Q: The target is an Hpt domain-containing protein from an unclassified Rhizobacter, possibly just one domain of it: MNFPKVTFDTRRALADFDGDADSIAKVLLAFLEDLDTGRTALEDAPARGRAAYAAVLHELANSLESIWCFDAGRRVREIERSCHGGEVLDTVLVQHEVTQLLEAAADGAREWLRQRFS

The starting design is an 87-residue minibinder: MSEKEELKKFYEEIKKDVSKLDSSKDPEKDAEKIIKKVRSFIKKHPEPDGNILFIYRKLRGDIKDPEKRKELLKELNELLDNFIKNV

Predicted complex (target, then binder):
């Protein structure tokens, strides 16, 4: 299921690093290296309670923004805020959506690296 | 100077800067200076330590938000102390 679209703000990435694509690549590689830890944290978080779930969502949003995926990061922050607001969340749907955003961001990061350094 | 000593000095510099933000007259401007230092470190080093990239994520996310900054500074100080100890 590849429903979410993830867009990279390439202009912002280049601006942040003065056009240095190698530095951008370092940040993208770090996101990819941490992905399994992020998936595990997301999977385990609902059983640990609402505060732990919100904390994991918070860190995942930071991770998505760190690779210039601002729309995906914003969506995860909206879910985090709903968690804080005491809304009843459909955990199965939330887990699916957040996982799809992460996987789409990972696929985009791999494609960016492949195109840039091929 | 060894790569470990350079990294430790960098963590100590960032910790010093982060510790000053609570009393800063312009925390947003000072936070931006910290972020720029971390970016410069990433640019200079072919394989930056994973802890540097983790600090970058934390700084980029929350350090400019007044509500989140207070809690972030506490967390960053603890993280940086641990990183300095384990370099």
């Amino acid at each position: 299921m590849n429903f979410p679209k993830v867009t990279f703000d390439t202009r912002r990435a280049l601006a942040d690093f003065d056009g240095d694509a190698d530095s951008i690549a370092k940040v993208l590689l770090a996101f990819l290296e941490d992905l399994d830890t992020g998936r595990t944290a997301l999977e385990d978080a609902p059983a640990r309670g609402r505060a732990a779930y919100a904390a994991v969502l918070h860190e995942l949003a930071n991770s998505l923004e760190s690779i210039w995926c601002f729309d995906a990061g914003r969506r995860v922050r909206e879910i985090e805020r709903s968690c804080h607001g005491g809304e009843v969340l459909d955990t199965v749907l939330v887990q699916h959506e957040v996982t799809q955003l992460l996987e789409a961001a990972a696929d985009g990061a791999r494609e960016w690296l492949r195109q840039r350094f091929s | 100077m060894s790569e470990k000593e350079e990294l430790k000095k960098f963590y100590e510099e960032i910790k010093k800067d982060v510790s000053k933000l609570d009393s800063s007259k312009d925390p947003e401007k000072d936070a931006e200076k910290i972020i720029k230092k971390v970016r410069s470190f990433i640019k200079k080093h072919p394989e930056p330590d994973g802890n540097i990239l983790f600090i970058y994520r934390k700084l980029r996310g929350d350090i400019k938000d007044p509500e989140k900054r207070k809690e972030l500074l506490k967390e960053l100080n603890e993280l940086l102390d641990n990183f300095i100890k384990n370099v």

Where do they meet?

A: On a mostly helical face of the target. Binder helix 2 covers the target's D16 and F17, and the following loop meets K26. Binder helix 3 runs past the target's A30, D34, H58, E59, S63 and S66. All structures and binding outcomes here are model predictions rather than measurements.

Q: The first candidate has R to Q at binder position 39 and N to G at position 51. How does it fare?

A: It ranks about level with the start, which remains the running best. Q39 still rests against the target's D16 and F17 but gives up the salt bridge to D16. Neither residue at position 51 makes a lasting target contact.

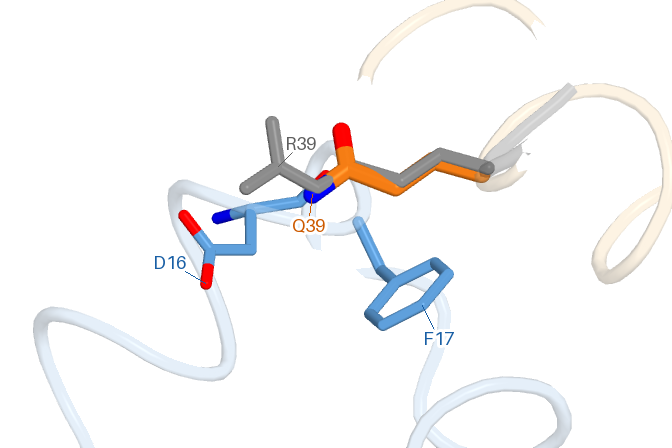
R to Q at position 39 near target D16 and F17, with the old side chain gray, the new orange and target residues blue. The close-ups each come from a single predicted structure, whose polar contacts are dashed; the text follows the consensus of the predictions, so the two can differ.

Q: What about R to L at position 39 with I to N at position 42?

A: That ranks far worse, with no reliable placement on the target. Leucine cannot form the salt bridge to D16, and asparagine puts a polar group where I42 lies against the target's F17 ring. Either could be responsible.

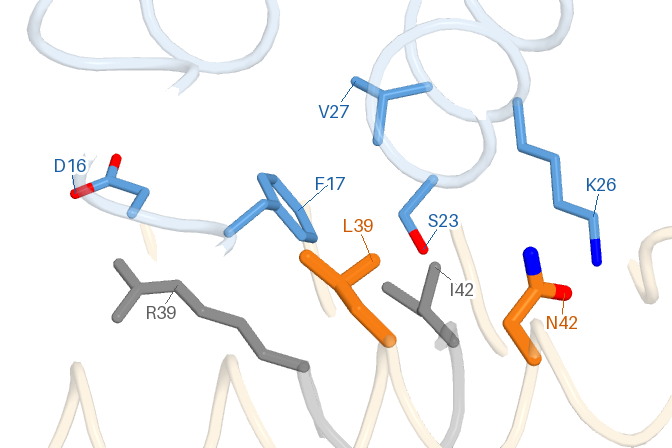
R to L at position 39 and I to N at position 42, near target D16, F17 and K26.

Q: And K to L at position 43 alone?

A: Far worse, and the binding mode becomes uncertain. K43 lays its hydrocarbon stem on the target's F17 and pairs its charged tip with D18. Leucine offers only the greasy part, which suggests that the charge or reach matters.

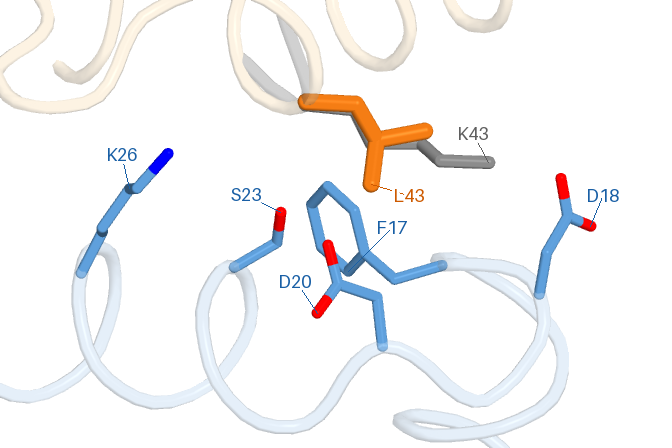
K to L at position 43, near target F17 and D18.

Q: D to Y at position 62?

A: The candidate ranks far worse and has no dependable docking. D62 hydrogen-bonds to the target's H58, and a bulky ring probably cannot reproduce that short polar link.

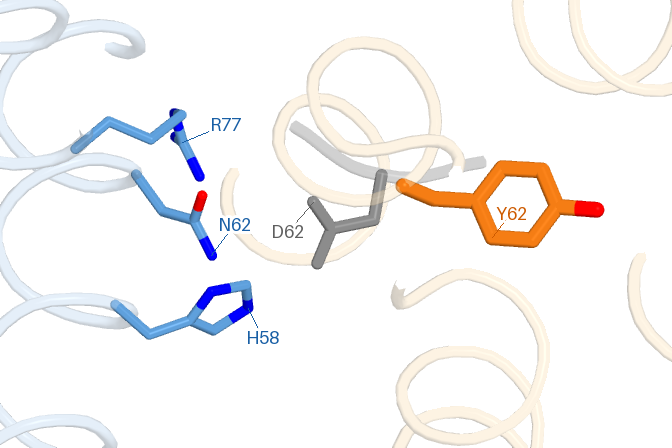
D to Y at position 62, near target H58, N62 and R77.

Q: What comes of I to V at position 42 with R to I at position 57?

A: It ranks far worse, without a trustworthy arrangement. Valine offers less surface to the target's F17. Isoleucine cannot replace the salt bridge from R57 to the target's D34, and is short for reaching S63 and S66. The effects cannot be separated.

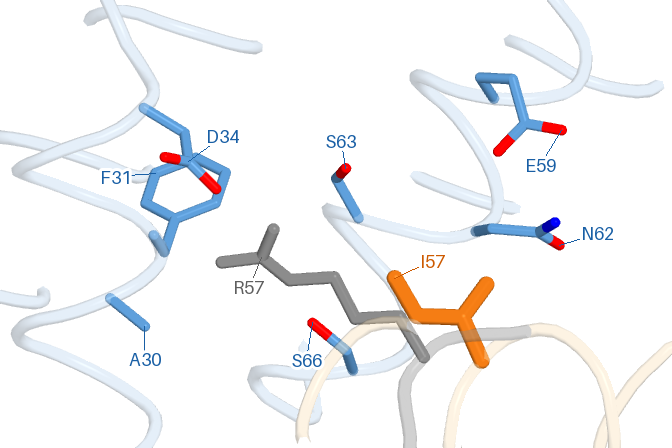
R to I at position 57, overlaid on the earlier design's pose, near target D34, S63 and S66.

Q: R to S at position 39, plus G to F at position 61?

A: This pair ranks far worse, its position on the target unresolved. Serine lacks arginine's charge and reach toward D16. G61 only grazes the target's N62 and R77, so phenylalanine might crowd that spot.

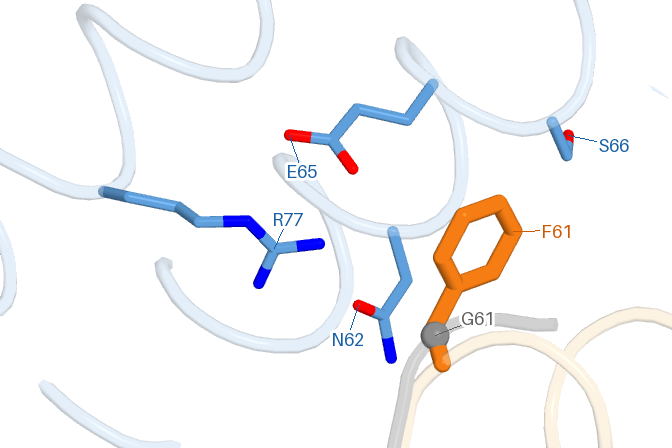
G to F at position 61, near target N62 and R77.

Q: How does L to K at position 53 do?

A: It ranks worse. Both side chains sit against the target's A30, so the contacts alone don't explain it. A charged residue plausibly suits alanine's methyl group less well.

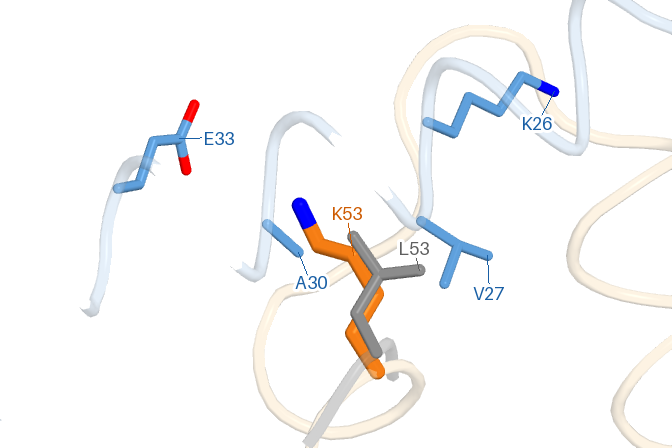
L to K at position 53, near target V27 and A30.

Q: I to L at position 42 together with K to G at position 43?

A: The result ranks far worse, and no convincing complex emerges. Both original residues touch the target's F17. Leucine reshapes one contact, while glycine removes the other along with the D18 salt bridge and may loosen helix 2.

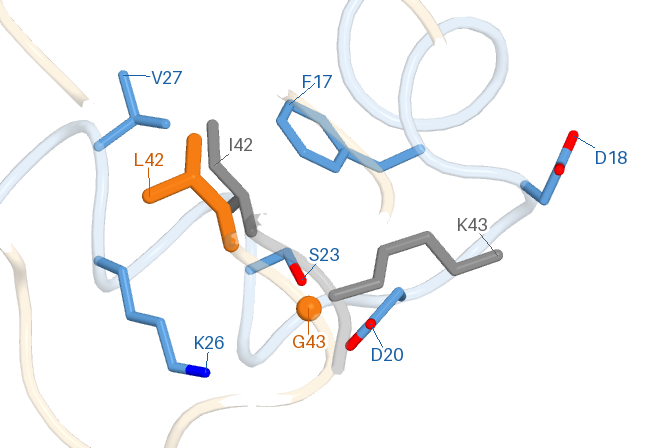
I to L at position 42 and K to G at position 43, near target F17 and D18.

Q: N to G at position 51 with R to S at position 60?

A: This ranks better and becomes the running best, so both edits carry forward. Position 51 still has no stable contact. R60 forms a salt bridge with the target's D16, hydrogen-bonds to the S66 backbone and leans on W68, whereas S60 merely brushes E65 and S66. Lost contacts don't explain a gain. A smaller residue may let helix 3 settle more comfortably, but neither edit is tested alone.

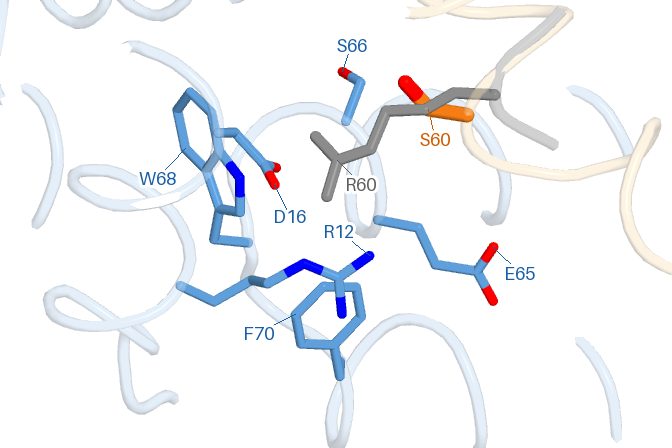
R to S at position 60, near target D16, S66 and W68.

Q: On that background, what does R to Q at position 39 do?

A: It ranks worse. Q39 stays against the target's D16 and F17, hydrogen-bonds to the D16 backbone and avoids the like charge of the target's R12, but loses the salt bridge. The first candidate still has R60 to pair with D16, which may be why it tolerates this edit.

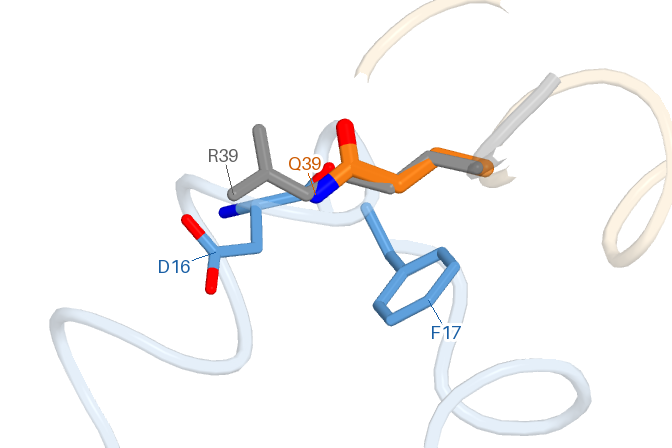
R to Q at position 39, near target D16 and F17.

Q: R to Y at position 57?

A: The design ranks far worse and cannot be placed with confidence. Tyrosine has neither the charge for the target's D34 nor a flexible stem to lie along S63 and S66. This lone edit suggests that R57 is an anchor.

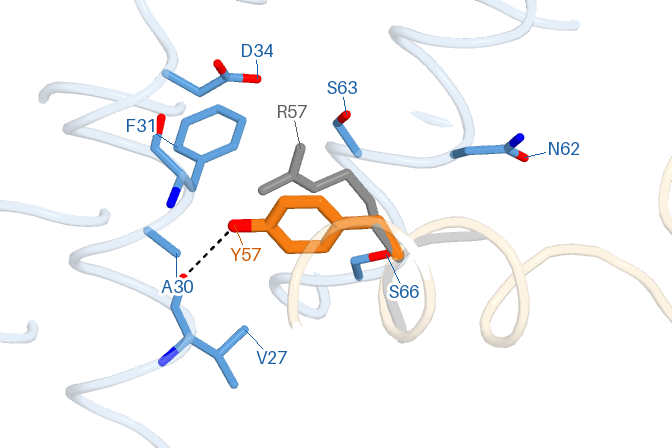
R to Y at position 57, near target D34, S63 and S66.

Q: And L to I at position 53?

A: It ranks better, and I53 joins the running best. The contact with the target's A30 persists. Elsewhere, binder K43 gains a backbone hydrogen bond to the target's K26, and binder Y56 now touches S66 and hydrogen-bonds to its backbone. Branching nearer the main chain may seat the helices more snugly while keeping this spot nonpolar.

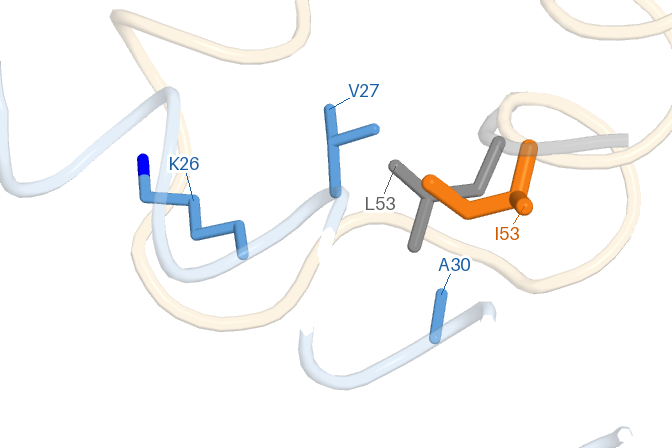
L to I at position 53, near target K26, V27 and A30.

Q: I to Y at position 42 with P to E at position 46?

A: Far worse, with no well-defined fit. In the running best, I42 nestles against the target's F17, K26 and V27, where tyrosine may be too large. P46 hardly reaches K26, but replacing it could relax the binder's loop, so the cause stays open.

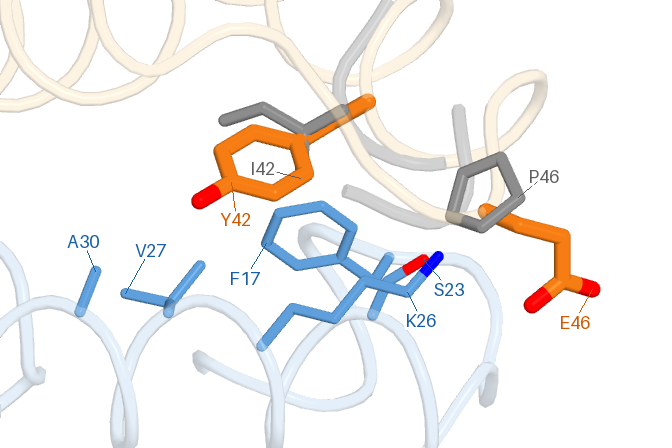
I to Y at position 42 and P to E at position 46, near target F17, K26 and V27.

Q: R to D at position 57 and D to S at position 62?

A: Together they rank far worse, leaving the docking in doubt. R57 pairs with the target's D34 and here also hydrogen-bonds to the A30 backbone, so aspartate would bring a like charge toward D34. Serine may also forfeit the hydrogen bonds from binder D62 to the target's H58 and N62.

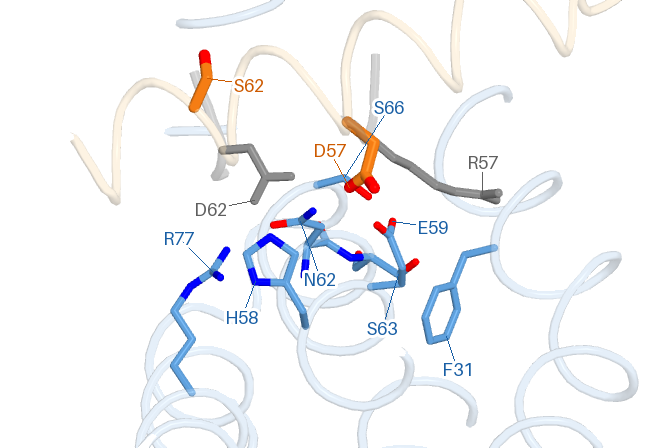
R to D at position 57 and D to S at position 62, overlaid on the earlier design's pose, near target H58, N62 and S63.

Q: What happens with S to P at position 60?

A: It ranks better, and P60 enters the running best. S60 rests on the target's S66, while proline has no persistent contact. Binder K64 gains a salt bridge to the target's E65, but K64 and binder D65 approach like charges, R77 and E80 respectively. Binder I42 stops packing against K26, and binder K68 loses a salt bridge to E80. These mixed changes give no clear explanation, though proline may usefully reshape the end of helix 3.

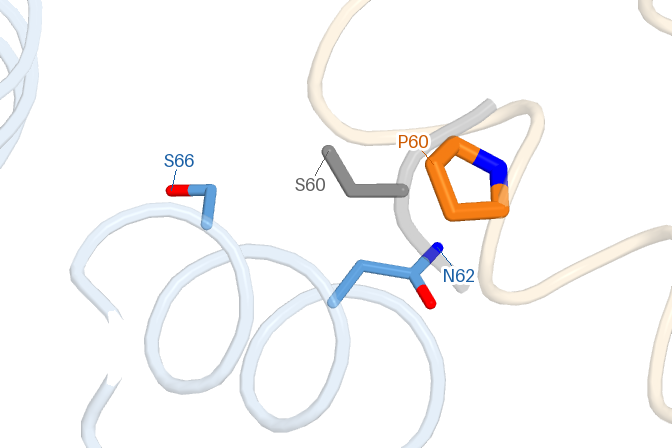
S to P at position 60, near target N62 and S66.

Q: D to E at position 62?

A: That ranks worse. Glutamate keeps the hydrogen bond to the target's H58 and stays near the like charge of E59. Binder D65 moves away from E80, but binder L72 loses its contact with H58. The extra length may nudge helix 4 off the target.

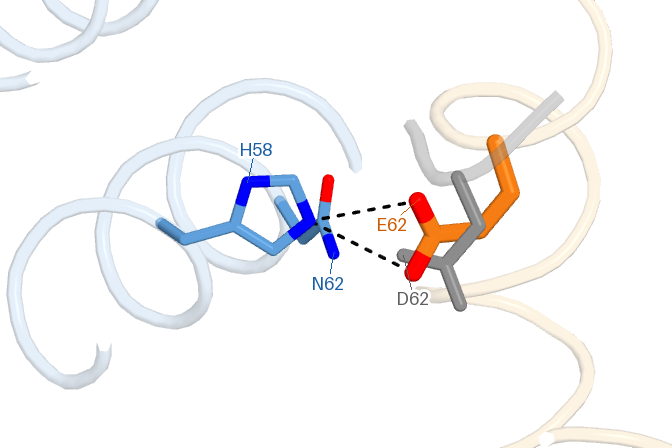
D to E at position 62, near target H58 and N62.

Q: Which design comes out on top?

A: The one carrying G51, I53 and P60, which ranks far better than the start and has a confidently predicted interface: MSEKEELKKFYEEIKKDVSKLDSSKDPEKDAEKIIKKVRSFIKKHPEPDGGIIFIYRKLPGDIKDPEKRKELLKELNELLDNFIKNV

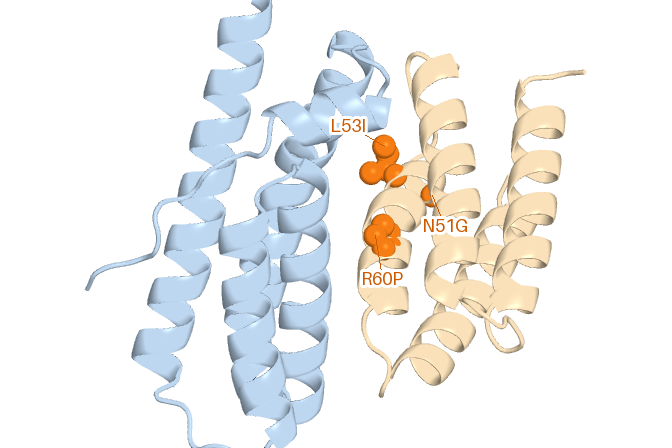
The final complex, with the target pale blue, the binder pale orange and side chains that differ from the start as orange spheres.

Q: So what does this target want from a binder?

A: The predictions favor long, positive side chains facing its acidic residues: binder R39 for D16, K43 for D18 and R57 for D34. Binder K58 and K64 pair similarly with E59 and E65, though neither is varied.

They also favor nonpolar cover for the target's F17, supplied by binder I42, Y56 and the stems of R39 and K43. Position 42 changes only alongside other edits, so its exact needs are uncertain. Against the target's A30, isoleucine does best at position 53, and beside H58, short aspartate does best at position 62. Position 60 needs no direct contact, and proline is preferred there.

The predictions argue against removing the positive charges at 39, 43 and 57, putting lysine at 53, or enlarging the side chain at 62.